# Mutating an antibody Fv against a bacterial UBP-type domain-containing protein

Target sequence: MAAADRPRTPPECGHLDQARPVDPTSPDSCPACLAAGDSWVHLRVCQTCGHVGCCDSSKNRHATAHFRTSGHPLIRSFEPGEGWWWCYQDELLFEIEGTPPARAT

Starting heavy and light variable domains: VH: QVQLVQSGAEVKKPGASVKVSCKAFGYDFTHSSIHWVRQAPGQGLEWVGWIKPRSGNTNYAQKFQGRVTMTRDTSISTAYMELSRLRSDDTAVYYCARKELGSPGLDIWGQGTMVTVSS VL: DIQMTQSPSSVSASVGDRVTIACRASESVLSLLNWYQQRPGKAPQLLIYAASTLQSGVPSRFSGSGSGTDFTLTINSLQPEDFATYYCQQLYSTPYTFGGGTKLEIK

Structure prediction before any mutation:
């Protein structure tokens, strides 16, 4: 099983075809949190439409709310320098070698 | 207030089984995975496996394959780990820990359950 | 399995010192590397995830760096409450292995 222990690519995600180049809805904030007068812990960006929303550790969990209303399954961390992805439908966390972070440090 | 509360300490004889529970409070239990990690006295942390409460899917470290079973009951937001054919080197504190959806960290840990295997 | 090697296995330092702890993976884990603090008799607590991101509520004197195979946890201006054991964990490929730990003792 040594070869199976060391994936060079992310585990199969059945939804990567829904990822696109996106324009984030904010460079550094959760717009829905700002509109509500609330704060956030960390940011996520939808890889289908560019929606920027707060993580599940935040009061409002706007990124998950966006998934539930839009059906867009893929997010990336929108924290500076983080390269990982999350697929809500496959419940899969992965990183793709050679892909720059969604937001530079 | 997010927390995981585990069942109490267990003392078992070699060859027996133990089932540890881990009850989740303050978040949607189905929007996470539950990882099980053990720590023998004076030793480091050892990953046992995970369960995804929504699907019931599991992944076990090969060392435990065939002896460990992870289950859950979503109606009471509780995860379980059962370890069979216990031996003395299974003596350890067993932790459950949450990995939040869309985050790579094990951010909430239970208090631990001491399992002692002695003849 | 990906082996995680921590060094040193223990370190003694004084309050106010800067301490660095290394973690090396046997193969690339990209940035999927977490750091945990475990105080004696307590459950581990997440400090840093994704190599460098500070968990909410963790003091800013903690920082993490690295990618691929070599990672570092840094504690600036060591405080008495930082006396603990520190573990790295890769979350790239199952089994999600931990390093052997680094025990930080305060002189």
């Amino acid at each position: 099983m040594a070869a199976a222990d060391r994936p060079r690519t992310p585990p199969e995600c059945g939804h990567l075809d829904q990822a696109r180049p996106v324009d984030p809805t904010s460079p550094d904030s959760c717009p829905a949190c700002l509109a509500a007068g609330d704060s956030w812990v960390h940011l996520r960006v939808c890889q289908t439409c560019g929606h920027v929303g707060c993580c599940d550790s935040s009061k409002n969990r706007h990124a998950t709310a966006h998934f539930r209303t839009s059906g867009h399954p893929l997010i990336r961390s929108f924290e500076p320098g983080e390269g990982w992805w999350w697929c809500y439908q496959d419940e899969l966390l992965f990183e793709i070698e050679g892909t720059p972070p969604a937001r530079a440090t | 207030q997010v927390q995981l509360v585990q069942s109490g300490a267990e003392v078992k004889k070699p060859g027996a089984s133990v089932k540890v529970s881990c009850k989740a409070f303050g978040y949607d239990f189905t929007h996470s995975s539950i990882h099980w990690v053990r720590q023998a006295p004076g030793q480091g942390l050892e990953w046992v496996g995970w369960i995804k409460p929504r699907s019931g899917n599991t992944n076990y470290a090969q060392k435990f394959q065939g002896r460990v079973t992870m289950t859950r009951d979503t109606s009471i937001s509780t995860a379980y780990m059962e370890l069979s054919r216990l031996r003395s080197d299974d003596t350890a504190v067993y932790y459950c820990a949450r990995k939040e959806l869309g985050s790579p960290g094990l951010d909430i840990w239970g208090q631990g359950t001491m399992v002692t295997v002695s003849s | 399995d990906i082996q995680m090697t921590q060094s040193p296995s223990s370190v003694s330092a004084s309050v106010g010192d800067r301490v660095t702890i290394a973690c090396r993976a046997s193969e690339s884990v990209l940035s999927l590397l977490n750091w945990y603090q475990q105080r004696p008799g307590k459950a581990p607590q997440l400090l840093i995830y994704a190599a460098s991101t500070l968990q909410s509520g963790v003091p800013s004197r903690f920082s993490g760096s690295g990618s691929g195979t070599d990672f570092t946890l840094t504690i600036n201006s060591l405080q008495p409450e930082d006396f603990a054991t520190y573990y790295c964990q890769q979350l790239y490929s199952t089994p999600y292995t931990f390093g052997g730990g680094t025990k930080l003792e305060i002189k």

The site on this UBP-type domain-containing protein combined a hydrophobic patch (W84, W86, L93) with R44 and several acidic residues, including D56, E82 and E95. Binder residues are labelled heavy or light and numbered sequentially along each chain, not by an antibody scheme. All structures and outcomes were predicted by computation, and none was measured.

## 1. Heavy G102W + light L54Q

Heavy G102, in CDR-H3, hydrogen-bonded through its backbone to target R44, while light L54, in CDR-L2, grazed target H42. With both mutations present, the predicted hold loosened greatly. No reliable pose emerged, and neither mutation could be blamed alone. The starting sequence remained the working design.

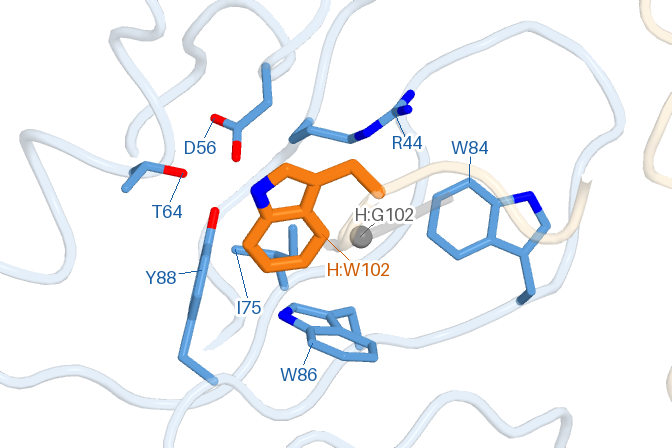
Heavy G102W laid onto the earlier pose near target R44, W84 and W86, with the old residue gray, the new orange and the target blue. In every panel, a dashed line is a polar contact in that particular model; a bond that most other predictions lack is treated as absent in the text.

## 2. Light L32R + T53N

Light L32, in CDR-L1, rested against target W84 and L93, and light T53, in CDR-L2, hydrogen-bonded to target E82. This variant was predicted to engage far less strongly than the working design. Its placement was uncertain. A charge on the hydrophobic patch may have been costly, but the mutations were not separated.

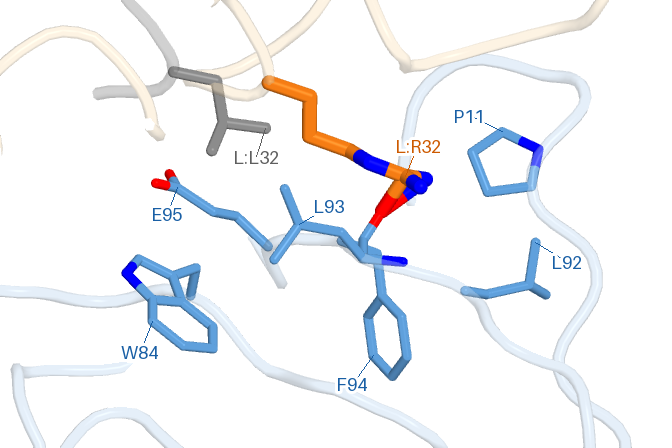
Light L32R with target W84, L93 and F94.

## 3. Heavy G102P

Proline replaced the glycine whose backbone bonded to target R44. The predicted outcome was a loss of affinity. There was no dependable pose, but proline restricts the backbone and may have distorted the loop.

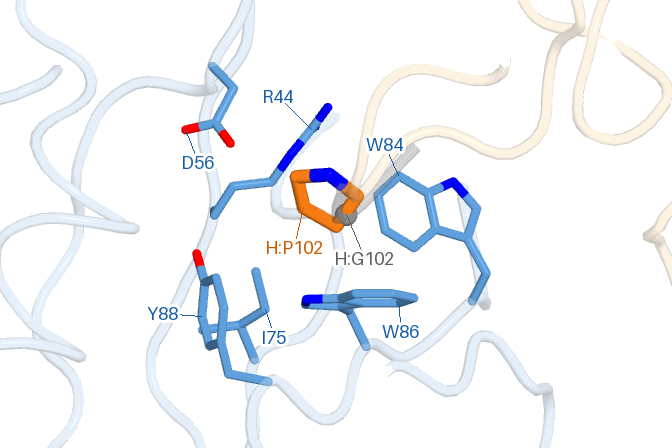
Heavy G102P with target R44, W84 and W86.

## 4. Light S31Q

Light S31, in CDR-L1, hydrogen-bonded to target E95 through both backbone and side chain. The computed verdict on glutamine was a large loss. The complex could not be placed with confidence, leaving the cause unclear.

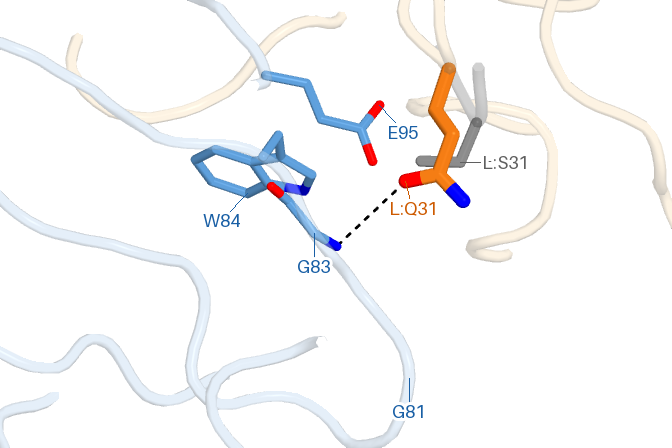
Light S31Q with target W84 and E95.

## 5. Light S31M

Methionine removed the same hydroxyl that bonded to target E95. Placed in the working design, it shifted predicted binding very unfavorably. Again no trustworthy pose resulted; this version of the binder may have depended on the serine's bond.

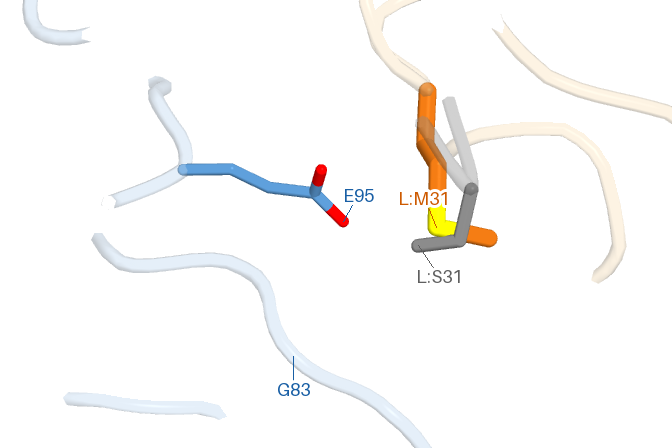
Light S31M with target G83 and E95.

## 6. Light S93L

Light S93, in CDR-L3, had no consistent target contact. The leucine variant was classed as affinity-preserving in the prediction and was not kept. It only brushed target R8, probably too lightly to matter.

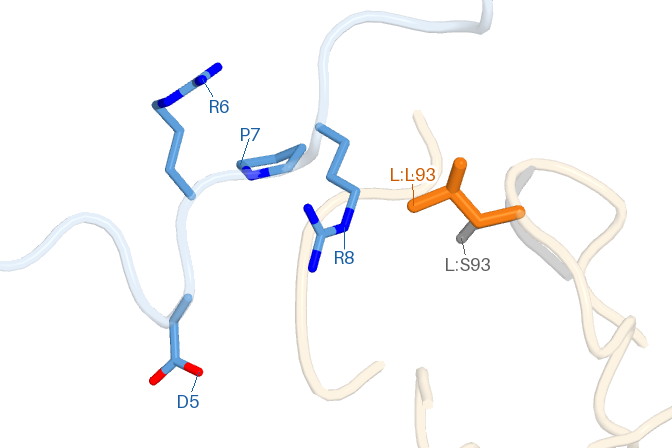
Light S93L with target P7 and R8.

## 7. Heavy E100Y

Heavy E100, in CDR-H3, hydrogen-bonded to target S57 and lay against the similarly charged target D56. With tyrosine present, the modelled grip weakened sharply. No reliable pose was obtained. Any relief of repulsion was perhaps outweighed by a poorly fitting ring.

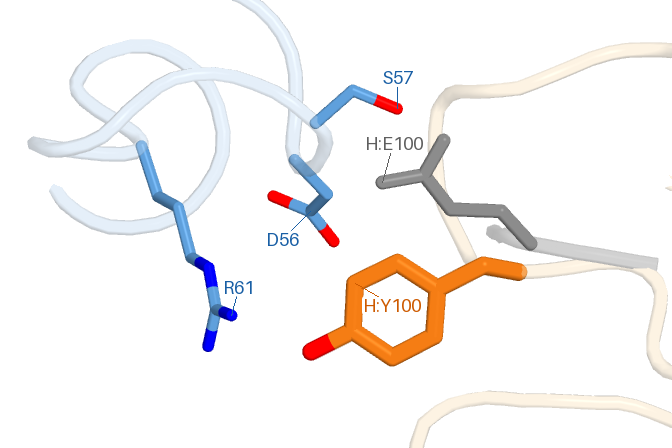
Heavy E100Y laid onto the earlier pose near target D56, S57 and R61.

## 8. Light L30R

Light L30, in CDR-L1, lay against target E95 and E97. The arginine variant was predicted to engage much more weakly than the working design. Its pose was unresolved, so contacts could not explain why a positive charge fared poorly beside these acids.

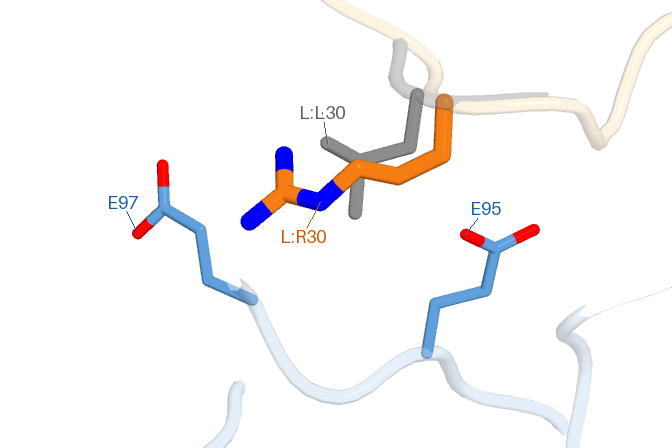
Light L30R with target E95 and E97.

## 9. Heavy L101N

Heavy L101, in CDR-H3, leaned on target W86. The predicted outcome for asparagine was a large gain of affinity, and this became the working design. Asparagine still met W86, so the contacts did not explain the gain. A polar side chain may have better suited the loop's conformation or exposure.

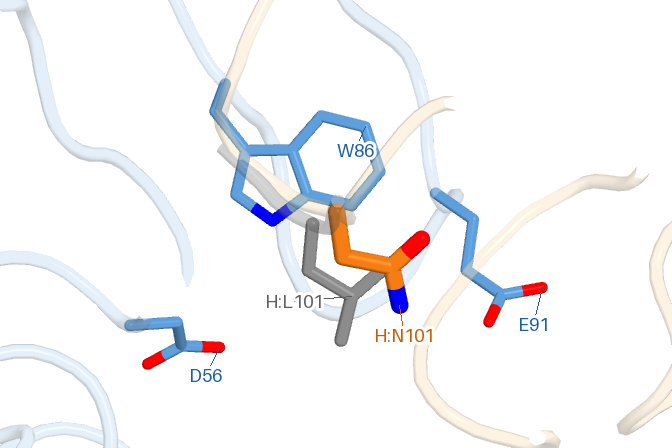
Heavy L101N with target D56, W86 and E91.

## 10. Heavy G102W

Tryptophan, this time alone, replaced the glycine bonded to target R44. The computed verdict was a large loss. The backbone bond survived and the ring contacted target R44, C55, D56 and S57, but heavy E100 lost its packing against D56. The bulk probably displaced the neighboring loop residues.

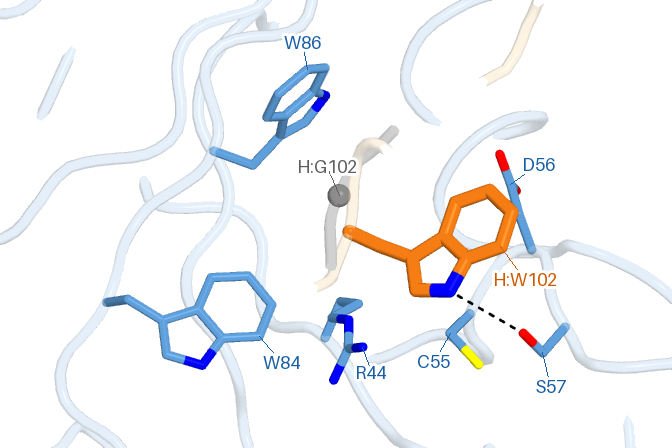
Heavy G102W with target R44, C55, D56 and S57.

## 11. Heavy D28E + E100L

Heavy D28, in CDR-H1, had no stable contact, whereas heavy E100 touched target D56 and hydrogen-bonded to target S57. Placed in the working design, the pair shifted predicted binding favorably, and both were kept. Heavy E28 grazed target R61, and heavy L100 lay against D56 and S57. Leucine may have removed repulsion without tyrosine's bulk, although neither mutation was tested alone.

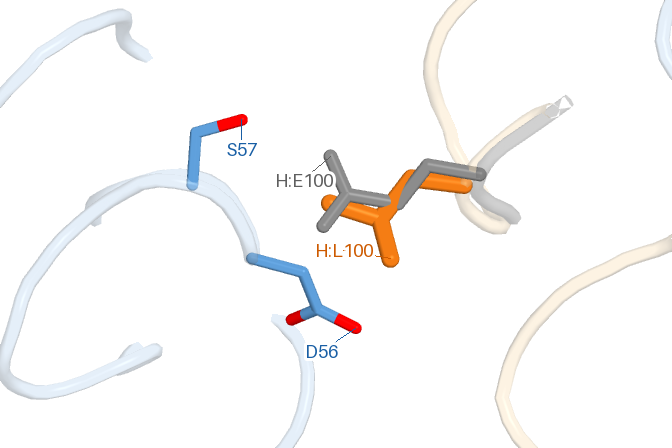
Heavy E100L with target D56 and S57.

## 12. Light T53S

Light T53 both pressed against and hydrogen-bonded to target E82. The serine variant was predicted to be affinity-enhancing and was carried forward. Serine kept the bond, while light Y49, in the framework, gained packing and a hydrogen bond with E82. Removing the methyl group plausibly made room for this arrangement.

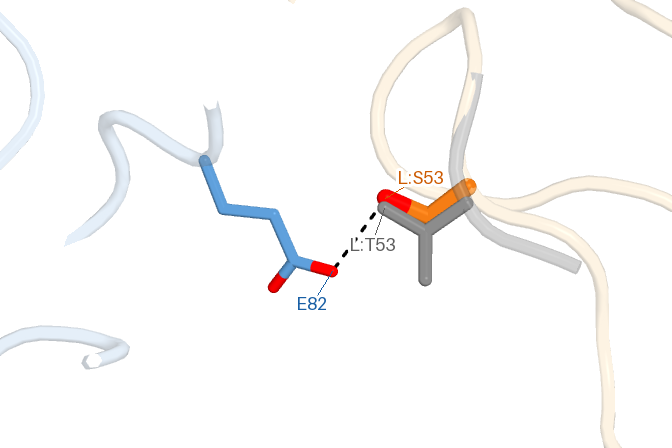
Light T53S with target E82.

## 13. Heavy K99L + light A50L

Heavy K99, in CDR-H3, skimmed target W86 and L93; light A50, in CDR-L2, skimmed target W84. With both leucines present, the predicted hold slackened greatly. Heavy L99 made no steady contact, while light L50 pressed on target E82 and W84. Heavy S103 lost its bond to target R44, and packing was lost between heavy P104 and target L93 and between light Y49 and target H42. Either mutation could have shifted the interface.

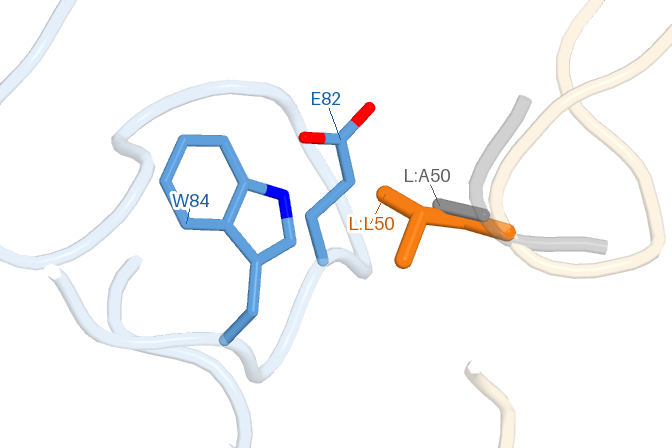
Light A50L with target E82 and W84.

## 14. Light S31R

Light S31 still bonded to target E95 through backbone and side chain. The arginine variant was predicted to engage about as strongly as the working design and was not adopted. Only the backbone bond remained, and heavy K99 gained packing against target L93. Unlike glutamine and methionine, arginine may have compensated with its charge, or the improved working design may simply have been more tolerant.

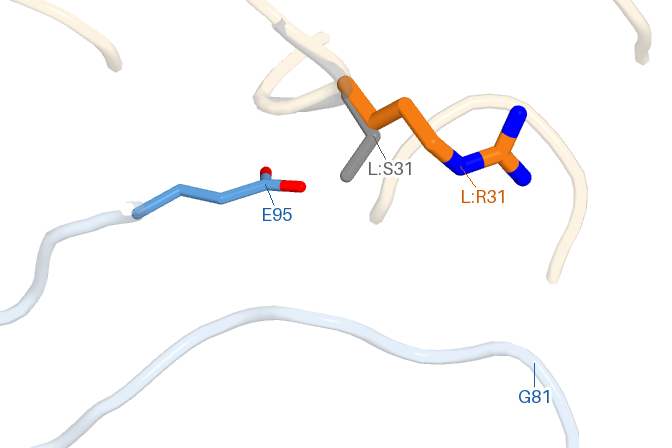
Light S31R with target G81 and E95.

## 15. Heavy G102S + P104D

In CDR-H3, heavy G102 bonded to target R44 and heavy P104 sat on target W84 and L93. The predicted outcome was a large loss of affinity. Serine made only glancing contacts, and aspartate formed a salt bridge with R44. Light E27 gained a salt bridge with target R8, and light Y92 packed there too. These additions apparently could not replace the backbone bond and hydrophobic packing, though each mutation's share was unknown.

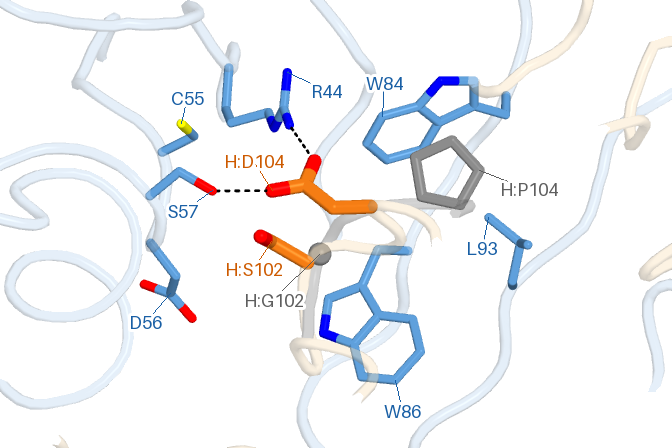
Heavy G102S + P104D with target R44, W84, W86 and L93.

## 16. Heavy G102F

Phenylalanine replaced the glycine bonded to target R44. The computed verdict was a large loss. The backbone bond persisted and the ring packed widely, including against target I75, W84, W86 and Y88. However, heavy L100 lost its packing with target D56, heavy S103 its bond to R44, and light Y49 its packing with target H42. As with tryptophan, new contacts seemed to come at the expense of existing ones.

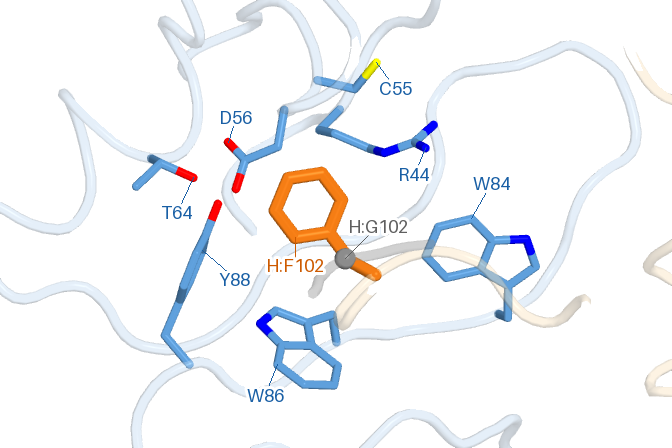
Heavy G102F with target R44, W84, W86 and Y88.

## 17. Light Y92R

Light Y92, in CDR-L3, lightly touched target R8 and T9. Placed in the working design, arginine left predicted binding about where it was and was not retained. It made no lasting contact, while light L91 gained packing against target L93. The position appeared peripheral.

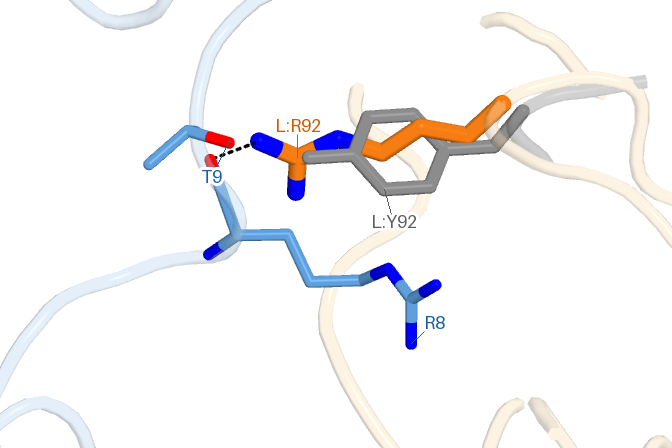
Light Y92R with target R8 and T9.

## 18. Light S53L

Light S53 hydrogen-bonded to target E82. The leucine variant was predicted to be strongly affinity-lowering and was set aside. Leucine touched E82 without bonding to it, and light Y92 gained packing against target R8. A small hydroxyl side chain probably suited the carboxylate better.

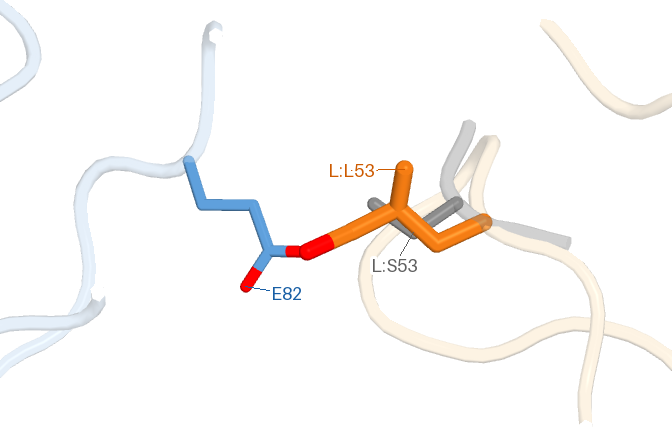
Light S53L with target E82.

## The final design and what the target favors

The best design carried heavy D28E + E100L + L101N and light T53S, and was predicted to bind far better than the start.

Final sequences: VH: QVQLVQSGAEVKKPGASVKVSCKAFGYEFTHSSIHWVRQAPGQGLEWVGWIKPRSGNTNYAQKFQGRVTMTRDTSISTAYMELSRLRSDDTAVYYCARKLNGSPGLDIWGQGTMVTVSS VL: DIQMTQSPSSVSASVGDRVTIACRASESVLSLLNWYQQRPGKAPQLLIYAASSLQSGVPSRFSGSGSGTDFTLTINSLQPEDFATYYCQQLYSTPYTFGGGTKLEIK

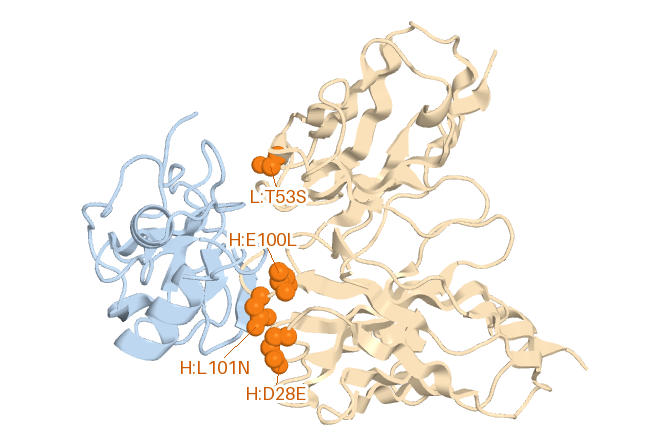
The final complex, with the target pale blue, the binder pale orange and side chains that differ from the start as orange spheres.

In the heavy chain, the predictions favored asparagine at 101 against target W86, the clearest single gain, and glycine at 102, which joined heavy S103 in bonding to target R44. Heavy P104 covered target W84 and L93. Leucine at heavy 100 suited target D56 and S57, at least alongside heavy E28. Outside CDR-H3, heavy H31 bonded to target R68, and the basic heavy K52 and R54 engaged target E91.

In the light chain, they favored serine at 53, sharing target E82 with light Y49. Around target E95, they supported keeping light L30 and L32, with serine at light 31, although arginine was tolerated there in the final design.

The predictions disfavored every tested replacement of heavy G102, tyrosine at heavy 100, leucine at light 53, arginine at light 30 and, in the starting design, glutamine or methionine at light 31. Paired mutations that put a charge at light 32 or heavy 104 also fared poorly. Overall, they favored compact side chains that preserved the surrounding bonds and packing over bulky ones that added contacts of their own.